Mutating a nanobody against a Balneolaceae beta barrel protein

The target is a transferrin-binding protein B C-lobe/N-lobe beta barrel domain-containing protein from Balneolaceae, possibly a single domain of it: MPSSFFAQQSQEAQTLKGRIVAQVSQEDMKIIDVGDVSGHSVMLLRAKGLAFLENGEVAEVTATEIIDDINGNATYWGYEILTFEDGSTVANKFEGNSTTSRDGKFVDFEGTFTYTQGTGRFAGIEGSGTHEGRNYASSGAGFYVNFEGTFTLSSN

The starting binder is a nanobody of 121 residues: EVQLVESGGGLVQPGGSLRLSCAASGRISIVNYYGWFRQAPGKGRELVASINTYNGETYYPDSVEGRFTISRDNAKRMVYLQMNSLRAEDTAVYYCAALVGSGMGGGWLYWGQGTQVTVSS

Co-folded model of the target and the binder:
């Protein structure tokens, strides 16, 4: 009886969907001029915030990101970790593109991610998703990210 | 790091003109935009002009368009704000700022100390 119930659950597709609200840690930010063309820099940064899931859960978020910027238009990649209240974690590798608005008020971004690691109830996570968001650059209020990931939990 | 130092504020009568200056130094090669912000007592900071360092494109909100002009002198590393037809509601502390980066980390990260502009009859 118990073994047949567990075998079915590990193969079903599941969804994590929600919105992150976060801010960058200015203390951890590094910006280095590349020097090949005008306005080309590489940034390394950390961000922290909360993820509000559609199922009502809240997770803590940390991100480590590298941004390859040319005059306010960039490609980026990085790693993000969600930590749930039960101590379970899920990590992803993300990448995407961003564009600074003509007035410099906003930076809009979009991209994809792949789950790389899970612990607790997310052990064995495999899957991917998409994201999009906006950095409120002129006010310094922070940024939001809307995301949706689809995953399975691999097990024997 | 980028350093910005404003000057040129003062007292002026309505309808008058004033020119603000901003000296930029340090790693200015990473600056994507320069901008002027203002902050009146009890209000948030408001962007009133910006200039793209790559193509020179400028932006002004409706409240100042046609009255304010941002410009640069790259050789002198200076940013200017020409303010004409000044009104009482233009009274504020004016800040020069620099936008660097993009993505989640892009922002107006470098600020001057501010210069007071007072428009009174």
């Amino acid at each position: 009886m118990p073994s047949s119930f567990f075998a079915q659950q590990s193969q079903e597709a599941q969804t994590l969907k929600g919105r992150i609200v976060a801010q960058v840690s200015q203390e951890d930010m590094k910006i280095i001029d590349v020097g090949d063309v005008s306005g080309h820099s590489v940034m390394l940064l950390r961000a922290k915030g909360l993820a509000f899931l559609e199922n009502g859960e809240v997770a803590e978020v940390t991100a480590t990101e590298i941004i390859d910027d040319i005059n306010g238009n960039a490609t980026y990649w990085g790693y993000e970790i969600l930590t749930f209240e039960d101590g379970s974690t899920v990590a992803n590798k993300f990448e995407g593109n961003s564009t600074t608005s003509r007035d410099g008020k906003f930076v809009d971004f979009e991209g994809t991610f792949t789950y790389t690691q899970g612990t607790g109830r997310f052990a064995g996570i495999e899957g991917s998703g998409t994201h999009e968001g906006r950095n409120y650059a002129s006010s310094g209020a922070g940024f939001y990210v809307n995301f949706e990931g689809t995953f399975t939990l691999s097990s024997n | 790091e980028v350093q910005l130092v404003e000057s040129g504020g003062g007292l002026v009568q309505p309808g008058g003109s004033l020119r603000l200056s901003c000296a930029a130094s340090g790693r200015i090669s990473i600056v994507n935009y320069y901008g002027w912000f203002r902050q009146a007592p009890g209000k948030g900071r408001e962007l009133v002009a910006s200039i793209n360092t790559y193509n020179g494109e400028t932006y002004y909100p409706d409240s100042v368009e046609g009255r304010f002009t941002i410009s640069r002198d790259n050789a002198k590393r200076m940013v200017y704000l020409q303010m004409n037809s000044l009104r009482a509601e233009d009274t504020a502390v004016y800040y020069c700022a620099a936008l660097v980066g993009s993505g989640m980390g892009g922002g107006w990260l470098y600020w001057g100390q501010g210069t007071q502009v007072t428009v009174s009859s």

The site is a face of beta strands bordered by loops and short helices. The binder's CDR3 loop lies across the strands, near target Glu65, Phe109, Asn135 and Phe143. CDR1 meets target Ile31, Asp33 and Asp69, while CDR2 meets the target loop from Arg102 to Lys105. Numbering is sequential along each chain and follows no antibody scheme.

Every structure and binding verdict here comes from computed models of the interface, and none is measured. Each round mutates the parent, meaning the best design so far, and is compared with it.

1. What happens when the binder changes asparagine 32 to tyrosine and tyrosine 54 to glutamine? Predicted binding is much weaker, and the parent stays. Binder Tyr32 still lies against target Asn71 and Gly72 but lacks the asparagine's hydrogen bond to target Asp69. Binder Gln54 keeps contact with target Asn71 and adds a hydrogen bond to target Ser38. Losing the Asp69 bond may matter, though the two mutations cannot be separated.

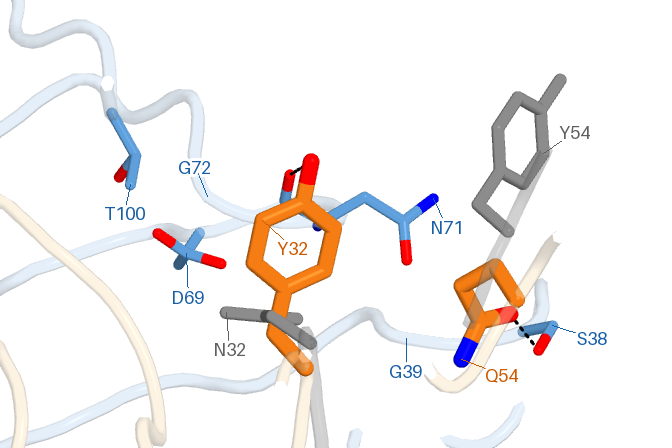
Asparagine 32 to tyrosine and tyrosine 54 to glutamine near target Ser38, Asp69 and Asn71, with old side chains gray, new ones orange and target residues blue. Dashes in these pictures mark polar contacts in a single prediction; the text counts only contacts that most of the models share.

2. How does the binder fare with methionine 104 to arginine? Computed binding goes up, and this design becomes the parent. The methionine rests against target Glu65, Phe109 and Phe143, with its backbone bonded to target Asn135. Arginine keeps all of this, reaches target Phe94 and forms a salt bridge with Glu65. It probably suits the pocket because its long stem can lie among aromatic rings while its positive tip pairs with the acid.

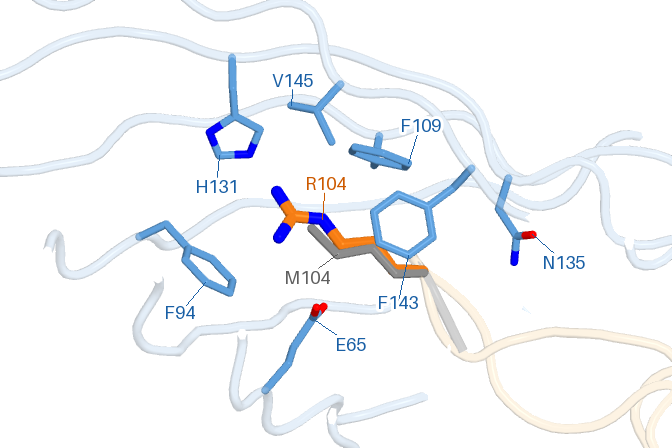
Methionine 104 to arginine among target Glu65, Phe94, Phe109 and Phe143.

3. What follows from serine 29 to asparagine together with tryptophan 108 to serine? The design underperforms in silico and is dropped. Binder Asn29 turns a glancing contact with target Asp33 into a hydrogen bond. However, binder Ser108 loses the tryptophan's packing against target Ser138 and its bond to the target Gly104 backbone, and only grazes target Gln26 and Met29. Removing the large ring plausibly costs more than the new bond returns.

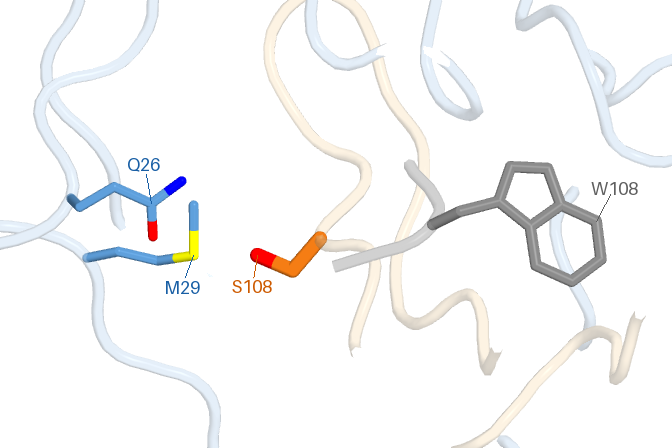
Tryptophan 108 to serine near target Gln26 and Met29, with the old binder laid onto the new pose.

4. What about isoleucine 30 to arginine, glycine 103 to alanine and arginine 104 to lysine? Computed binding falls sharply, so none is kept. Binder Arg30 gains a salt bridge with target Asp33 but leaves target Ser41, and binder Ala103 adds contact with target Ile67 and Tyr76. Binder Lys104 still pairs with target Glu65, yet loses target Phe94 and the backbone bond to target Asn135. Positive charge alone may not fill this pocket, although any of the three mutations could be responsible.

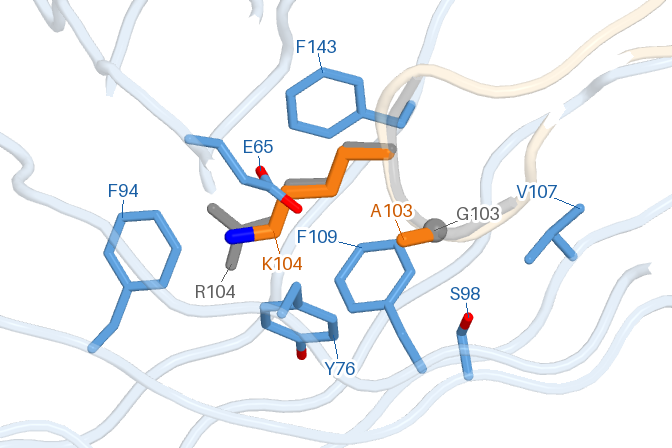
Arginine 104 to lysine and glycine 103 to alanine near target Glu65, Tyr76, Phe94 and Phe109.

5. What does glycine 101 to glutamine do by itself? Predicted binding is weaker, and the parent stands. The glycine only skims the target, whereas glutamine hydrogen-bonds to target Ser41 and presses against target Met43, Ile67 and Asp69. Meanwhile binder Ser102 stops packing against Asp69, and binder Arg104 loses its backbone bond to target Asn135. The added side chain seems to win local contacts by unsettling the rest of CDR3.

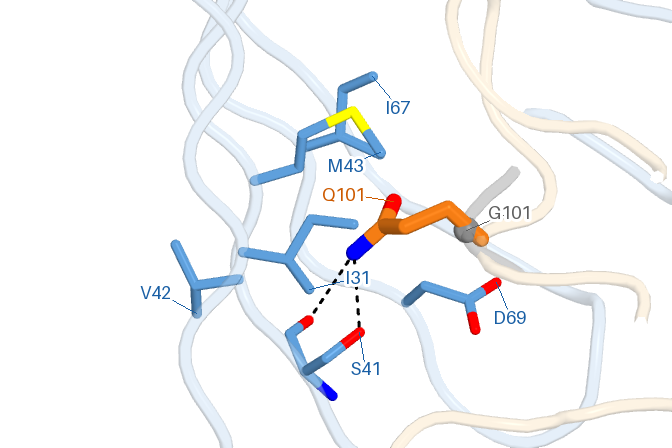
Glycine 101 to glutamine beside target Ser41, Met43, Ile67 and Asp69.

6. How do serine 50 to histidine, valine 100 to phenylalanine and glycine 101 to isoleucine combine? The design underperforms by a wide margin in silico and is set aside. Binder His50 keeps the bond to the target Asp103 backbone, but binder Phe100 loses the valine's close fit with target Ile31, and binder Ile101 makes only faint contact. Binder Leu47 and Leu99 come away from target Lys105 and Gly104 respectively. The extra bulk may shift how the nanobody sits.

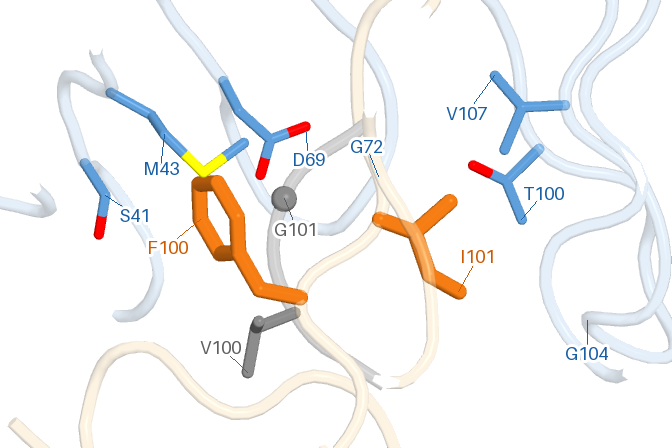
Glycine 101 to isoleucine and valine 100 to phenylalanine near target Met43, Asp69 and Gly72.

7. What is the effect of glutamate 57 to aspartate? Computed binding is essentially unchanged, and the parent is retained. Either acid on the binder forms a salt bridge with target Arg102. That long, flexible partner can presumably accommodate the shorter side chain.

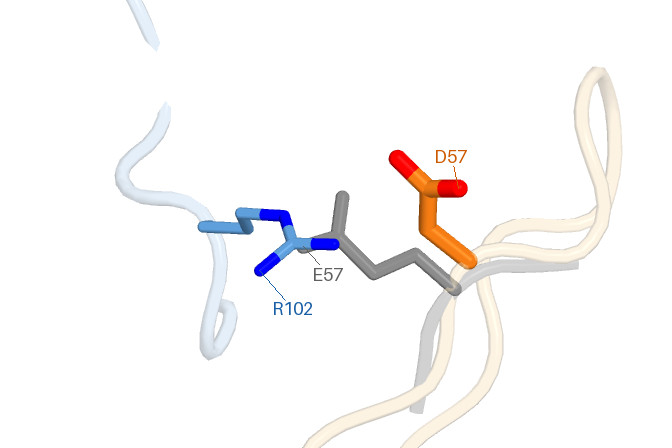
Glutamate 57 to aspartate beside target Arg102.

8. Where do isoleucine 30 to methionine, serine 102 to proline and arginine 104 to tyrosine lead? Predicted binding is far weaker, and the parent remains. The model cannot place this binder reliably, so its contacts offer no explanation. Chemically, proline restricts the backbone and lacks the hydroxyl that binder Ser102 offers target Ser98, while tyrosine cannot form a salt bridge with target Glu65.

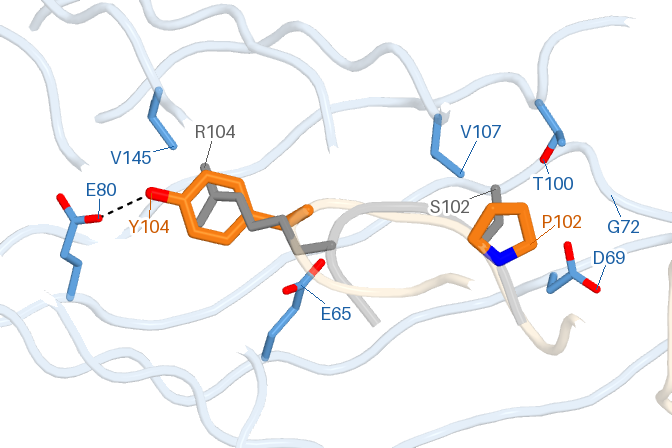
Arginine 104 to tyrosine and serine 102 to proline in an uncertain pose near target Glu65, Asp69 and Glu80.

9. What comes of arginine 27 to valine, serine 50 to threonine and glycine 105 to leucine? Computed binding holds about level, and the mutations are not carried forward. Binder Val27 trades a bond to the target Ile31 backbone for contact with target Asp33, and binder Thr50 keeps the bond to target Asp103. Binder Leu105 settles against target Val24, Leu45, Ala47 and Phe143. However, binder Arg104 loses Phe143 and binder Gly103 loses its bond to target Asn135, so gains and losses may cancel.

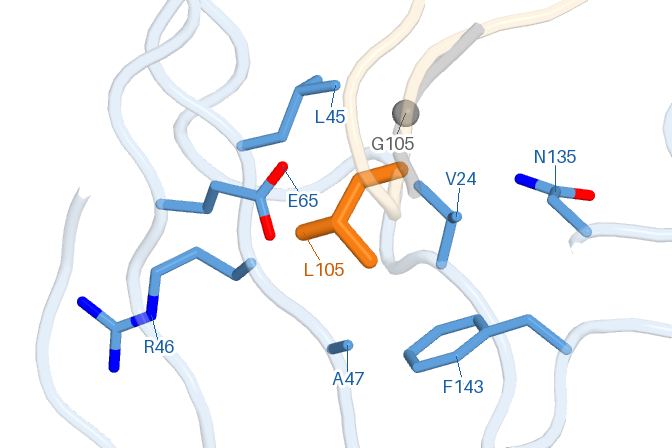
Glycine 105 to leucine against target Val24, Leu45, Ala47 and Phe143.

10. How does the design respond to glycine 103 to isoleucine, arginine 104 to leucine and tryptophan 108 to tyrosine? Computed binding drops steeply, and all three are discarded. No dependable pose emerges. Leucine cannot pair with target Glu65, and isoleucine might crowd the place where binder Gly103 bonds to target Ser98 and Asn135, but these are inferences from the parent.

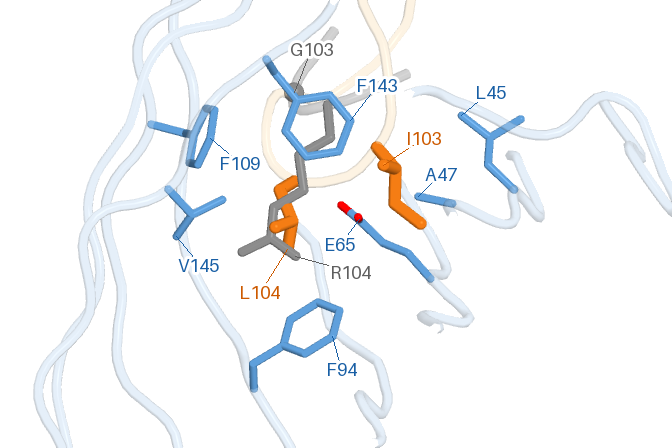
Arginine 104 to leucine and glycine 103 to isoleucine in an uncertain pose near target Glu65, Phe94 and Phe109.

11. What happens with glycine 101 to asparagine alone? Predicted binding is much weaker, leaving the parent in place. Binder Asn101 now leans on target Asp69, but binder Ser102 stops doing so, and both Ser102 and binder Gly103 lose hydrogen bonds to target Ser98. As with glutamine, a side chain here appears to disturb its neighbours.

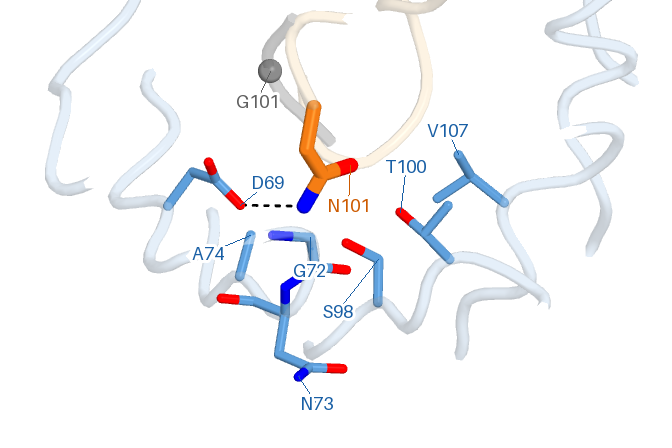
Glycine 101 to asparagine near target Asp69, Gly72 and Ser98.

12. What results from valine 100 to threonine, glycine 101 to tyrosine and glycine 107 to alanine? The design heavily underperforms in silico and is not kept. Binder Tyr101 finds a hydrophobic patch of target Met29, Ile31, Met43 and Leu45, but binder Thr100 loses the valine's hold on Ile31. Binder Ala107 only brushes the surface, and binder Ser102 loses its bonds to target Gly72 and Ser98. Filling the patch may come at the expense of the loop's fit.

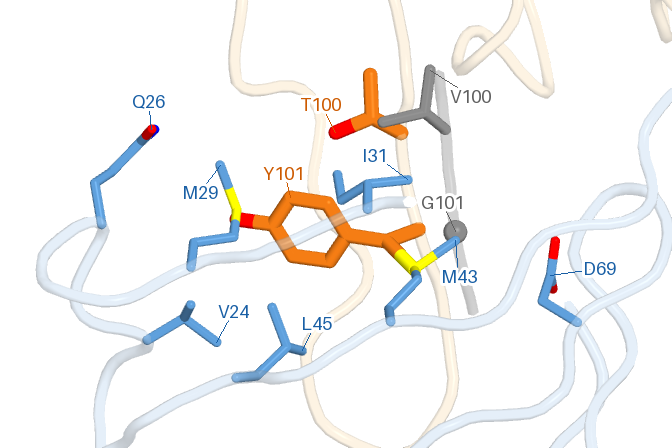
Glycine 101 to tyrosine and valine 100 to threonine near target Met29, Ile31, Met43 and Leu45.

13. What about serine 50 to histidine with glycine 105 to isoleucine? Computed binding goes down a long way, and the parent stays. Binder Ile105 touches the same target residues as the leucine of round 9. Binder His50 presses on target Asp103 and Gly104, while binder Leu47 and Leu99 lose their contacts with that loop, as in round 6. This repetition casts suspicion on the histidine, though the branched isoleucine may contribute.

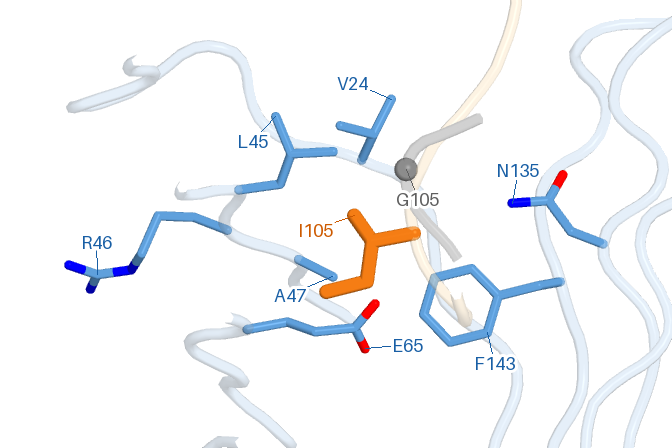
Glycine 105 to isoleucine against target Val24, Leu45, Ala47 and Phe143.

14. What does glycine 101 to isoleucine do on its own? Predicted binding is far weaker, so the glycine remains. The isoleucine scarcely reaches target Met43 and Asp69. Binder Gly103 loses its bond to target Asn135 and binder Ile30 leaves target Asp33, although binder Arg104 gains a salt bridge with target Glu80. Since polar and hydrophobic replacements both lower computed binding, position 101 probably needs glycine's small size or backbone freedom.

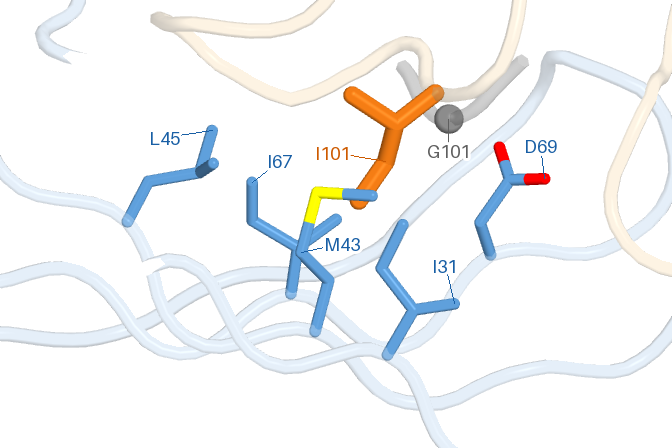
Glycine 101 to isoleucine near target Met43, Ile67 and Asp69.

15. How do tyrosine 54 to glycine, serine 102 to glycine and tryptophan 108 to tyrosine fare together? The design outperforms the parent in silico and replaces it. Binder Gly54 largely lets go of target Asn71, and binder Gly102 gives up the serine's bonds to target Gly72 and Ser98. Binder Tyr108 keeps a ring against target Ser138, while binder Arg104 adds a salt bridge with target Glu80. A more flexible CDR3 may seat the arginine better, but no mutation can be credited alone, and that bridge also appears in round 14.

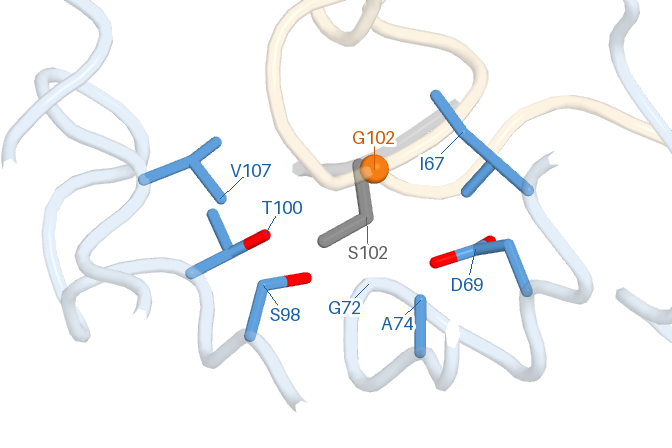
Serine 102 to glycine near target Asp69, Gly72, Ser98 and Val107.

16. What follows from leucine 99 to phenylalanine, glycine 101 to glutamate and glycine 102 to serine? Computed binding falls greatly, and the parent is unchanged. The pose is too uncertain for its contacts to be read. Binder Glu101 is a reasonable suspect, since it replaces a sensitive glycine and could bring negative charge close to target Asp69.

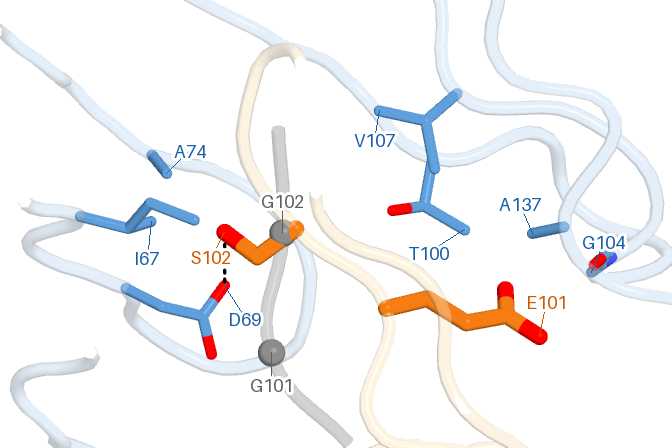
Glycine 102 to serine and glycine 101 to glutamate in an uncertain pose near target Ile67, Asp69 and Val107.

17. What is the effect of tyrosine 33 to serine with glycine 106 to valine? Predicted binding is much weaker, and neither is adopted. Binder Tyr33 lies against target Thr100 and Gly104 and bonds to the target Ser101 backbone, whereas serine makes no lasting contact. Binder Val106 keeps the backbone bond to target Asn135 and adds contact with target Val107, but binder Ile30 and Leu99 lose packing. Either the missing ring or added bulk in CDR3 could be the cause.

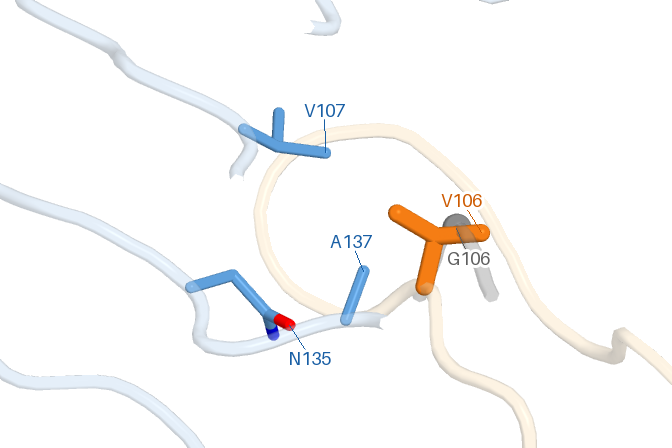
Glycine 106 to valine near target Val107, Asn135 and Ala137.

18. What comes of tyrosine 33 to phenylalanine with leucine 109 to aspartate? Predicted binding is stronger, and this design becomes the parent. Binder Phe33 gives up the bond to target Ser101 but packs against target Thr100, Arg102 and Gly104, suggesting that the ring matters more than the hydroxyl. Binder Asp109 touches target Met29, as the leucine does. Binder Arg27 gains a salt bridge with target Asp33 as binder Ser29 loses its bond there. Each mutation's share is unknown.

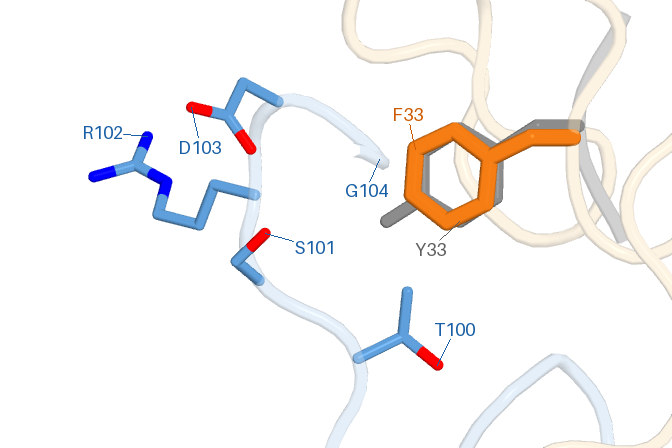
Tyrosine 33 to phenylalanine against the target loop from Thr100 to Gly104.

The design from round 18 is the best overall, with a confidently modelled interface and far stronger predicted binding than the start. It carries Phe33, Gly54, Gly102, Arg104, Tyr108 and Asp109.

Its sequence is: EVQLVESGGGLVQPGGSLRLSCAASGRISIVNFYGWFRQAPGKGRELVASINTGNGETYYPDSVEGRFTISRDNAKRMVYLQMNSLRAEDTAVYYCAALVGGGRGGGYDYWGQGTQVTVSS

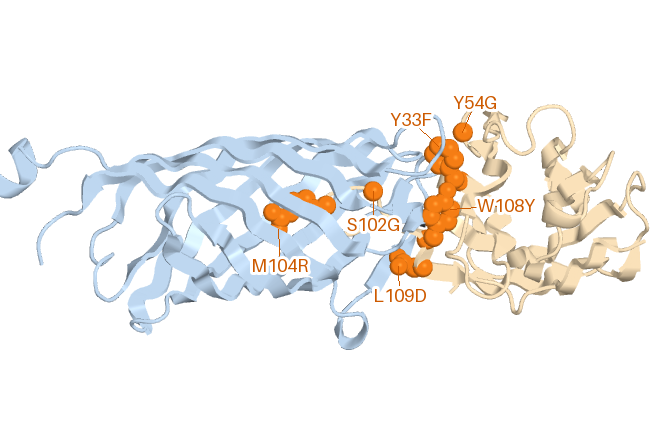
The final complex, with the target pale blue, the binder pale orange and side chains that differ from the start as orange spheres.

For this target, the predictions favor arginine at binder position 104, the only improvement shown in isolation. It lies among target Tyr76, Phe94, Phe109 and Phe143 and pairs with target Glu65 and Glu80. Around it they favor a glycine-rich CDR3, above all at position 101, with binder residues 103, 104 and 106 making backbone bonds to target Asn135.

The favored design also sets aromatic rings at binder positions 33 and 108 against the target's Thr100 to Gly104 loop and Ser138. It keeps binder Ile30 and Val100 on target Ile31, binder Arg27 on target Asp33, binder Asn32 on target Asp69 and binder Tyr59 on target Lys105. Either acid serves at binder position 57, opposite target Arg102.

The predictions argue most directly against adding a side chain at binder position 101. With less certainty, because these mutations come in combinations, they disfavor replacing Arg104, placing histidine at 50, or shrinking the rings at 33 and 108 to serine. They also suggest avoiding new contacts that displace those the binder already makes.